Edits to a minibinder against a Nocardia FCD domain protein

A histidine sits partway along one helix of the target, an FCD domain-containing protein from Nocardia, amid a mixture of charged and hydrophobic side chains. An 84-residue minibinder is modelled against this largely helical surface. All structures and effects described here are computed predictions, and none has been checked by experiment.

Target sequence: MTWTELHHRTEIVHTVLARAAIDPNDPALFAGIAELDTLFGGVDGLLRALANRWDNHLRVKLELAEIDGRTPLEAYLELAAEQPALRGLLDAHPAIGQTTRERALAR

Starting binder sequence: GPLPPMTPAERQEAMDRFEREAADISPEEAEEKEREAEQEENPAVRFMFRNAFRYLKENMGKEDPEVLQDRAHEIAQARYRRSQ

Backbone model:
Amino acid sequence: MTWTELHHRTEIVHTVLARAAIDPNDPALFAGIAELDTLFGGVDGLLRALANRWDNHLRVKLELAEIDGRTPLEAYLELAAEQPALRGLLDAHPAIGQTTRERALAR
Amino acid sequence: GPLPPMTPAERQEAMDRFEREAADISPEEAEEKEREAEQEENPAVRFMFRNAFRYLKENMGKEDPEVLQDRAHEIAQARYRRSQ
């Protein structure tokens, strides 16, 4: 992956998250995005990348919570409060990309 | 004085900027970006960017780049919160 591809992937993520912040159930949430197929392998690939983004952030929060004496639930709730658009999008699209650990914590 | 608090919107904007800048750098540029962070007018943004790019510099090559950027983000935010 080139730095140009990484830049374009980041812009797509920010575009979709901005739309999800307004309405995570927007039927046009993924519409009109050039290179979505090439850079992510389609909507399913983008959803997997977004789930992976959530997991990366949660993993660090869990590490810090252990050090700070906070519970895993507190770490999860903190991330949900910080990134409500990402959480809302993933809740609205519980596709194959949602991890088992993420689903277990959400319960 | 102590670092100014940021609103949720200001923190989101700062994080979006960090992600765009991190996506445009080579591993060797992270040290330069850390030094360039001192030019930020907002002291809270300056602190967060310095810590985020320092983390990238220190850990470059150890993780997948997207994972490393997400970790740098969280580490910088944690340090900012502790400085409050």

Each variant is built from the reference, meaning the best design so far, and compared with it. Edits always refer to the binder, and three-letter residue names belong to the target unless marked as the binder's. Initially, the binder's first helix and the following loop lie along Leu6, His7 and His14, while its fourth helix runs past Asn56, His57, Val60 and Lys61.

The first variant changes aspartate 16 to threonine, glutamate 66 to glutamine, glutamate 74 to arginine and arginine 82 to alanine. Against the reference, predicted binding is far weaker. No reliable complex emerges. The edits remove fourth-helix charges that paired with Arg9, Lys61 and Asp68 and alter a first-helix contact with His14, but their effects cannot be separated.

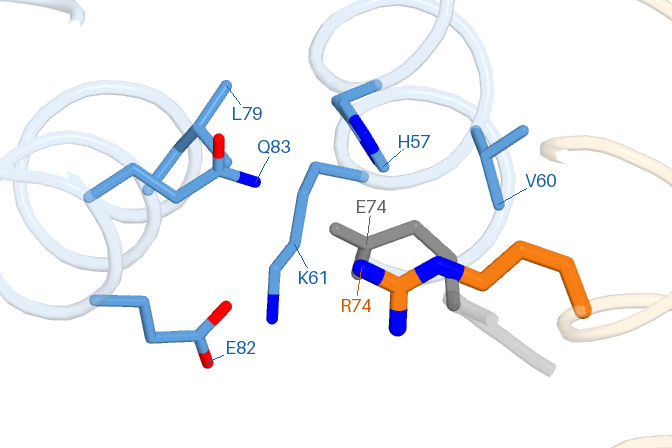
Glutamate 74 to arginine near His57, Val60 and Lys61, with the old side chain gray, the new one orange and target residues blue. Throughout, dashed lines are the polar contacts of just the one model drawn; the text counts only contacts that most of the models share.

Taken alone, glutamate 66 to aspartate is predicted to bind the target much less tightly than the reference. The model cannot place this variant with confidence. The fourth-helix glutamate rests against Leu6 and forms a salt bridge with Arg9. Aspartate keeps the charge but is one carbon shorter and less suited to a helix, so reach or helix stability may be responsible.

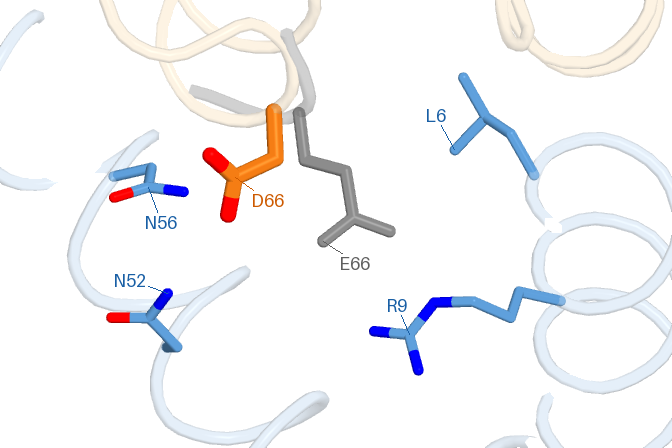
Glutamate 66 to aspartate, overlaid on the reference pose, near Leu6 and Arg9.

Predicted affinity after arginine 20 to histidine, alanine 23 to tryptophan, aspartate 70 to glutamine and glutamate 74 to glutamine stands far below that of the reference. The binding mode is left unresolved. The original residues supply hydrogen bonds to His14, Asn56 and His57, and the small loop alanine fits against Leu6 and His7. Tryptophan could crowd that spot, although it is not tested separately.

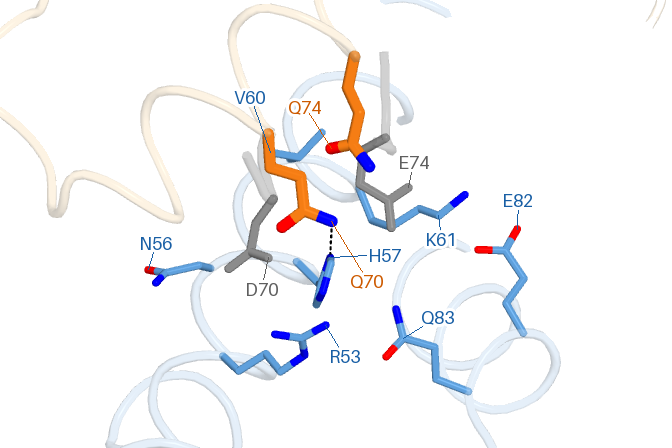
Glutamate 74 to glutamine and aspartate 70 to glutamine near Asn56, His57 and Lys61.

The next variant combines glutamate 19 to glutamine, arginine 20 to leucine, alanine 23 to phenylalanine and arginine 82 to glutamate. Relative to the reference, computed binding is far weaker. No dependable arrangement is found. Position 19, in the first helix, gives up the charge that paired with Arg53, and position 82 brings a negative charge to a site that faced Asp68. Either could contribute, as could the added bulk in the loop.

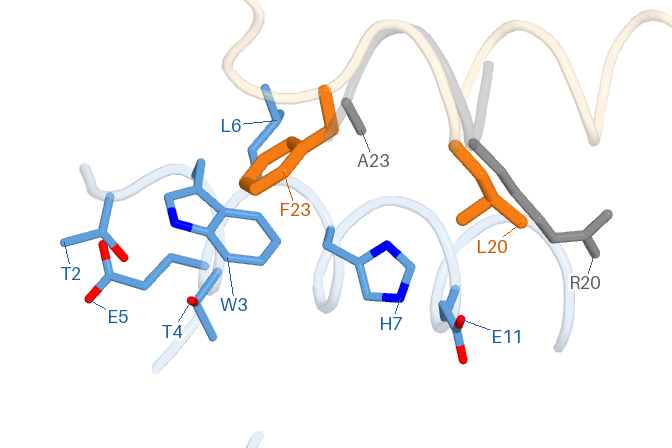
Alanine 23 to phenylalanine and arginine 20 to leucine, overlaid on the reference pose, near Leu6, His7 and Glu11.

With arginine 20 to histidine, alanine 23 to leucine, glutamate 74 to asparagine and arginine 81 to asparagine, the binder is expected to hold the target less tightly than the reference. The new histidine hydrogen-bonds to His7 instead of His14, and the leucine keeps the alanine's partners, but the binder's Asp24 loses His7. In the fourth helix, salt bridges to Lys61, Glu78 and Glu82 disappear, with hydrogen bonds replacing those to the glutamates. Weaker charge pairing is one possible cause.

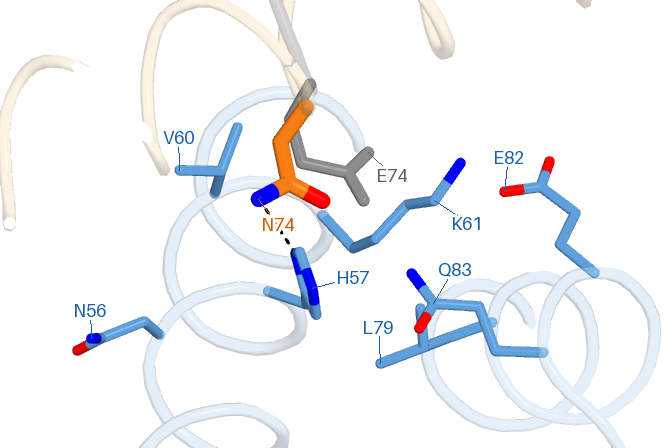
Glutamate 74 to asparagine near His57, Val60 and Lys61.

Predicted affinity after glutamate 74 to alanine stands far above that of the reference. The glutamate hydrogen-bonded to His57 and paired with Lys61, but it also lay against hydrophobic Val60 and close to negatively charged Glu82. Alanine keeps only nonpolar contact with His57 and Val60, while the binder's Asp70 gains a salt bridge with Arg53. The carboxylate's burial and repulsion probably cost more than its bonds return. This variant becomes the reference.

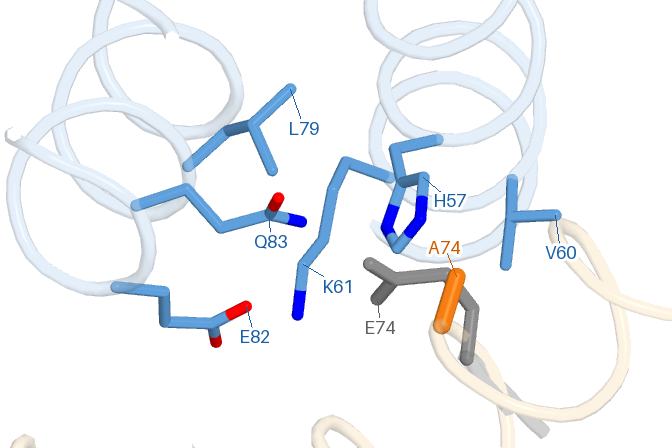
Glutamate 74 to alanine near His57, Val60, Lys61 and Glu82.

Glutamate 19 to alanine, alanine 22 to leucine, arginine 71 to leucine and glutamine 77 to tyrosine are applied together. Versus the reference, modelled binding is far weaker. The binder's position becomes uncertain. The edits remove the groups that paired with Arg53 and Glu63 and enlarge side chains beside Trp3 and Glu82. The missing charges are a plausible but unisolated cause.

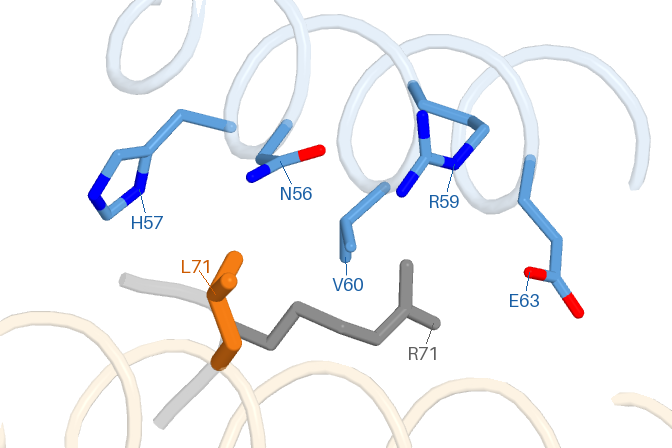
Arginine 71 to leucine near Val60 and Glu63.

On its own, asparagine 51 to glutamate is predicted to bind less tightly than the reference. Neither side chain at this third-helix position makes lasting contact with the target, so the contacts do not explain the result.

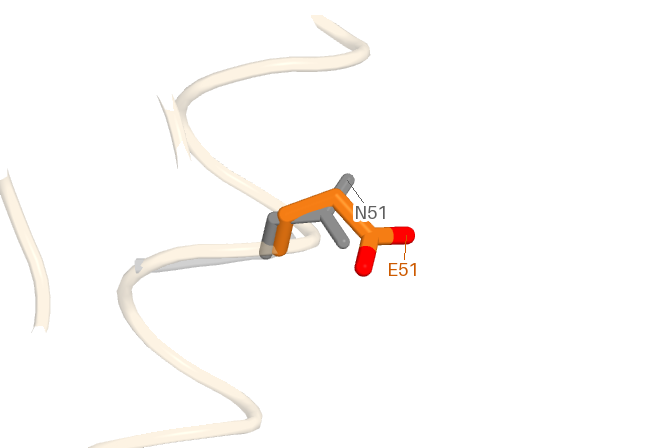
Asparagine 51 to glutamate, with no target residue close enough to draw.

Computed affinity after glutamine 77 to leucine stands far below that of the reference. The fourth-helix glutamine lies against Glu82, whereas leucine only grazes it, and the binder's Arg81 now sits close to the like-charged Lys61. A polar amide probably suits this charged neighbourhood better than a hydrocarbon.

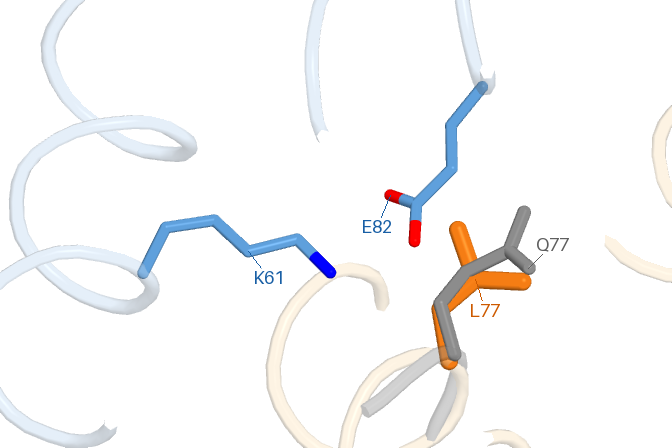
Glutamine 77 to leucine near Lys61 and Glu82.

Another variant carries isoleucine 25 to leucine, methionine 60 to arginine, aspartate 70 to methionine and glutamine 77 to leucine. Against the reference, predicted binding is far weaker. Loop positions 25 and 60 both lose touch with Trp3. The methionine at 70 retains the aspartate's neighbours without its bonds to Arg53 and Asn56. The leucine at 77 does reach Glu82 here, but that edit is unfavourable alone and may account for much of the decline.

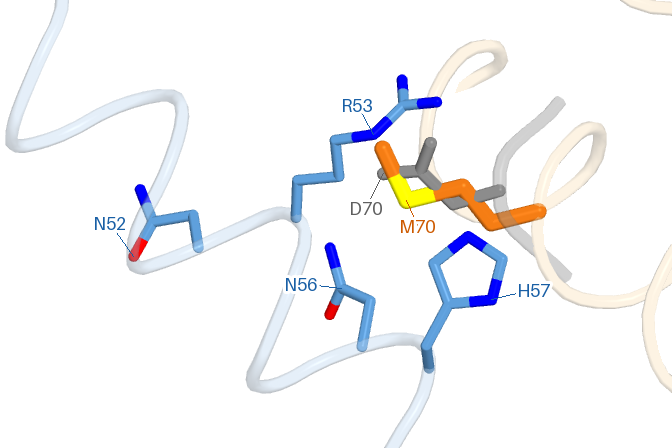
Aspartate 70 to methionine near Arg53, Asn56 and His57.

With aspartate 16 to tyrosine, glutamate 19 to aspartate, aspartate 24 to glutamate and isoleucine 25 to valine, the binder is expected to bind about as tightly as the reference. The tyrosine still leans on His14, and the shorter acid at 19 preserves the bonds to His14 and Arg53. In the loop, the glutamate meets His7 more fully and the valine only brushes Trp3. The main interactions survive, which may explain the tie, and the reference is retained.

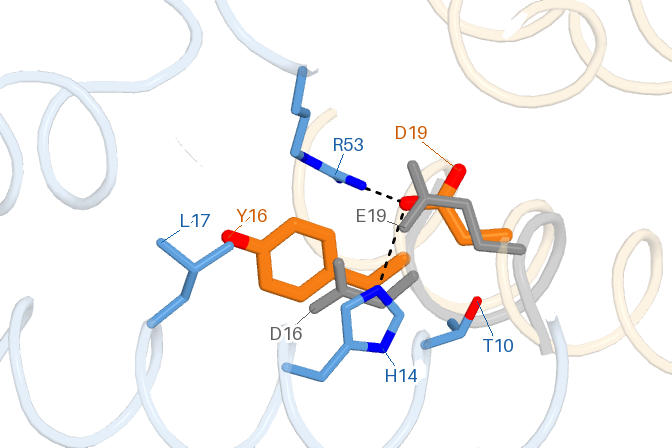
Glutamate 19 to aspartate and aspartate 16 to tyrosine near His14 and Arg53.

Predicted affinity after leucine 68 to tryptophan stands far below that of the reference. The complex can no longer be modelled reliably. This fourth-helix leucine has no persistent target contact, so no lost interaction accounts for the drop. The large ring may disturb the binder's own packing.

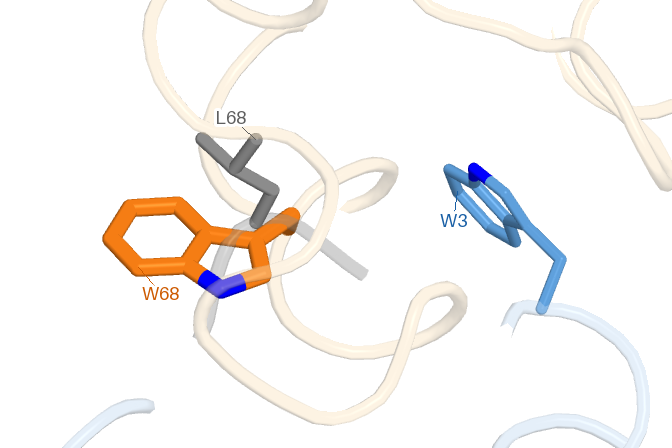
Leucine 68 to tryptophan near Trp3.

Alanine 23 to glycine, isoleucine 25 to leucine, aspartate 70 to alanine and alanine 74 to tyrosine form the next variant. Compared with the reference, modelled binding is stronger. The tyrosine lies across His57, Val60 and Lys61 and hydrogen-bonds to His57 and Gln83, offering broad contact without a charge. The binder's Pro8 and Arg11 also reach Glu82. Meanwhile, position 70 keeps only His57, the glycine leaves Leu6 and His7, the leucine stays clear of the target, and the binder's Glu66 loses its bridge to Arg9. The tyrosine is a plausible contributor, though not isolated here, and all four edits are carried forward.

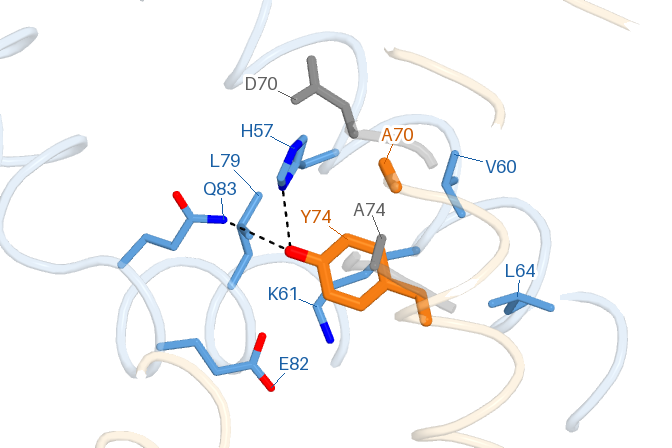
Alanine 74 to tyrosine and aspartate 70 to alanine near His57, Val60, Lys61 and Gln83.

With glutamine 12 to alanine, alanine 22 to threonine, lysine 57 to arginine and methionine 60 to leucine, the binder is predicted to hold the target more tightly than the reference. The threonine closes in on Trp3, the new leucine maintains contact with that ring, and the binder's Leu25 joins them. Position 12 largely withdraws from Glu82, while position 57 stays off the interface. Better enclosure of Trp3 by these loop residues may underlie the gain, and the whole set enters the reference.

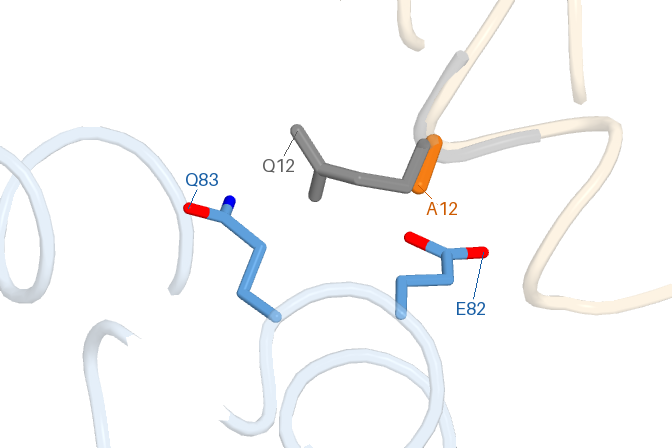
Glutamine 12 to alanine near Glu82 and Gln83.

Computed affinity after arginine 20 to leucine stands about level with that of the reference. By now the first-helix arginine only skims His7 and His14. Leucine contacts both, and its backbone hydrogen-bonds to His7, yet the added contact brings no clear benefit. The arginine stays.

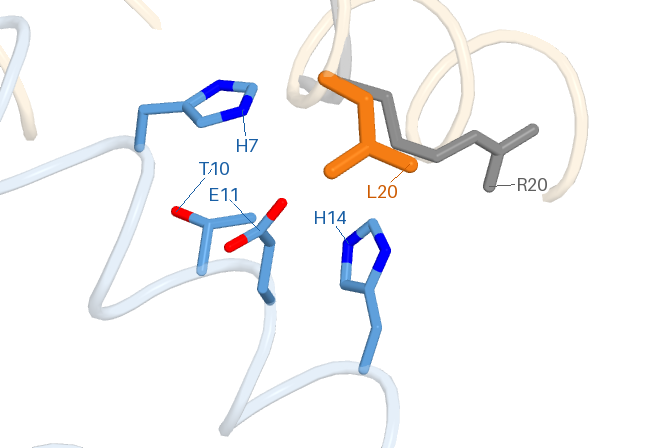
Arginine 20 to leucine near His7 and His14.

For tyrosine 74 to serine versus the reference, predicted binding is far weaker. Serine touches only Val60, giving up Lys61 and the hydrogen bonds to His57 and Gln83, and the binder's first helix loses contacts with Glu82 and His57. New contacts with Thr2, Asn52 and Asn56 do not compensate. This single edit supports a major role for the tyrosine, probably through both its ring and its hydroxyl.

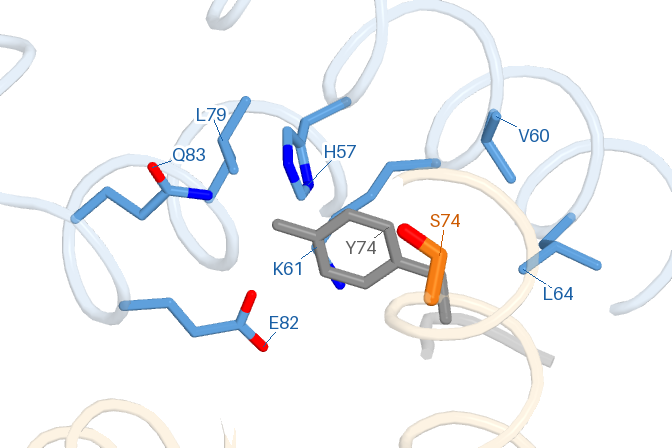
Tyrosine 74 to serine near His57, Val60, Lys61 and Gln83.

With arginine 20 to asparagine, threonine 22 to phenylalanine, glycine 23 to serine and glutamine 69 to tyrosine, the binder is expected to bind less tightly than the reference. The asparagine hydrogen-bonds to His14, and the serine meets His7 and Thr10. However, position 22 trades Trp3 for Leu6, and position 69 in the fourth helix loses both. Uncovering Trp3 may outweigh the additions.

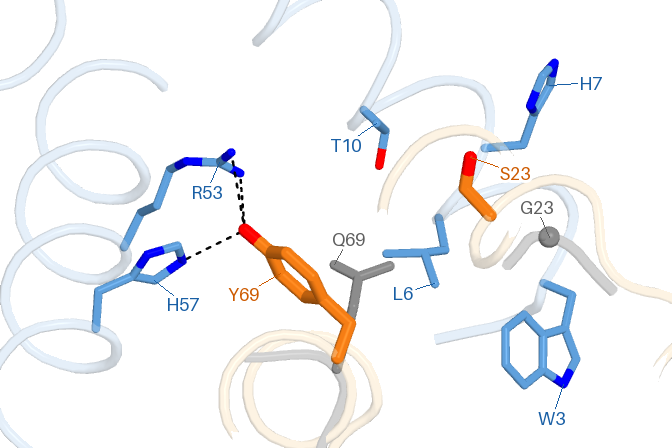
Glycine 23 to serine and glutamine 69 to tyrosine near Trp3, Leu6, His7 and Thr10.

Predicted affinity after aspartate 16 to glutamine stands about level with that of the reference. Both side chains rest against His14, suggesting that this first-helix contact does not need a charge. The aspartate stays.

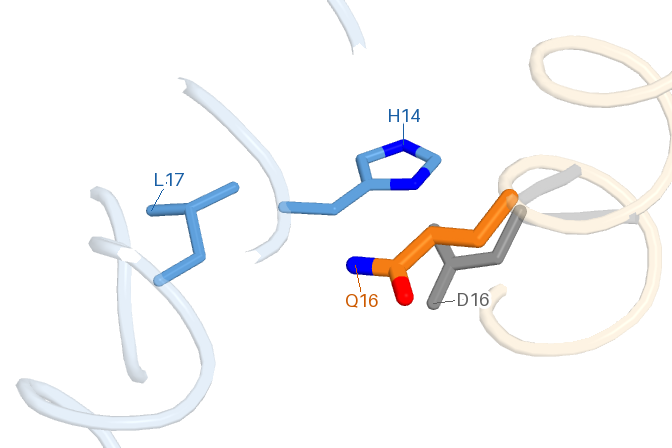
Aspartate 16 to glutamine near His14 and Leu17.

The best design overall is the reference formed by the edits at positions 12, 22, 57 and 60. It differs from the start by the binder's Ala12, Thr22, Gly23, Leu25, Arg57, Leu60, Ala70 and Tyr74. Its interface is modelled with confidence, and its predicted binding is far stronger than the starting design's.

Final binder sequence: GPLPPMTPAERAEAMDRFERETGDLSPEEAEEKEREAEQEENPAVRFMFRNAFRYLRENLGKEDPEVLQARAHYIAQARYRRSQ

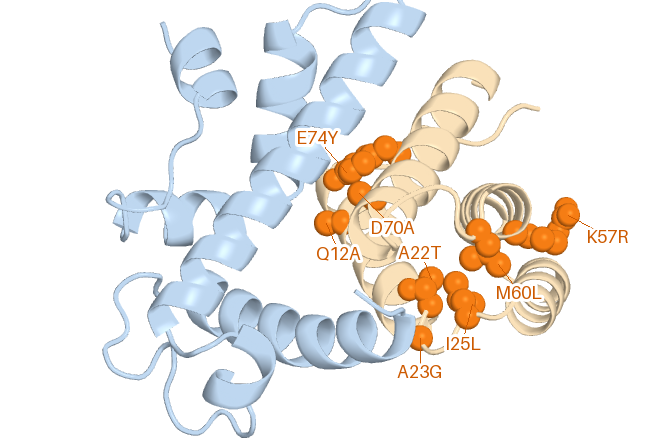
The whole final complex, with the target pale blue, the binder pale orange and side chains that differ from the start as orange spheres.

For this target, the predictions favor an uncharged residue at binder position 74 with nonpolar surface against His57 and Val60. Alanine improves on glutamate, and tyrosine, which also reaches Lys61 and Gln83, far outperforms serine. They also favor surrounding Trp3 with the binder's Thr22, Leu25, Leu56, Leu60, Pro65 and Gln69, although that evidence comes from combined edits.

Around these patches, the favored design keeps glutamate at 66 beside Leu6 and a polar glutamine at 77, which hydrogen-bonds to Lys61 and Glu82. It also pairs an acid at 19 with Arg53, and arginines at 11, 71, 81 and 82 with Glu82, Glu63, Glu78 and Asp68, though these pairs are not tested singly. Positions 16 and 20 tolerate some change. The predictions argue against glutamate or serine at 74, aspartate at 66 and leucine at 77, and, outside the direct contacts, against tryptophan at 68 and glutamate at 51.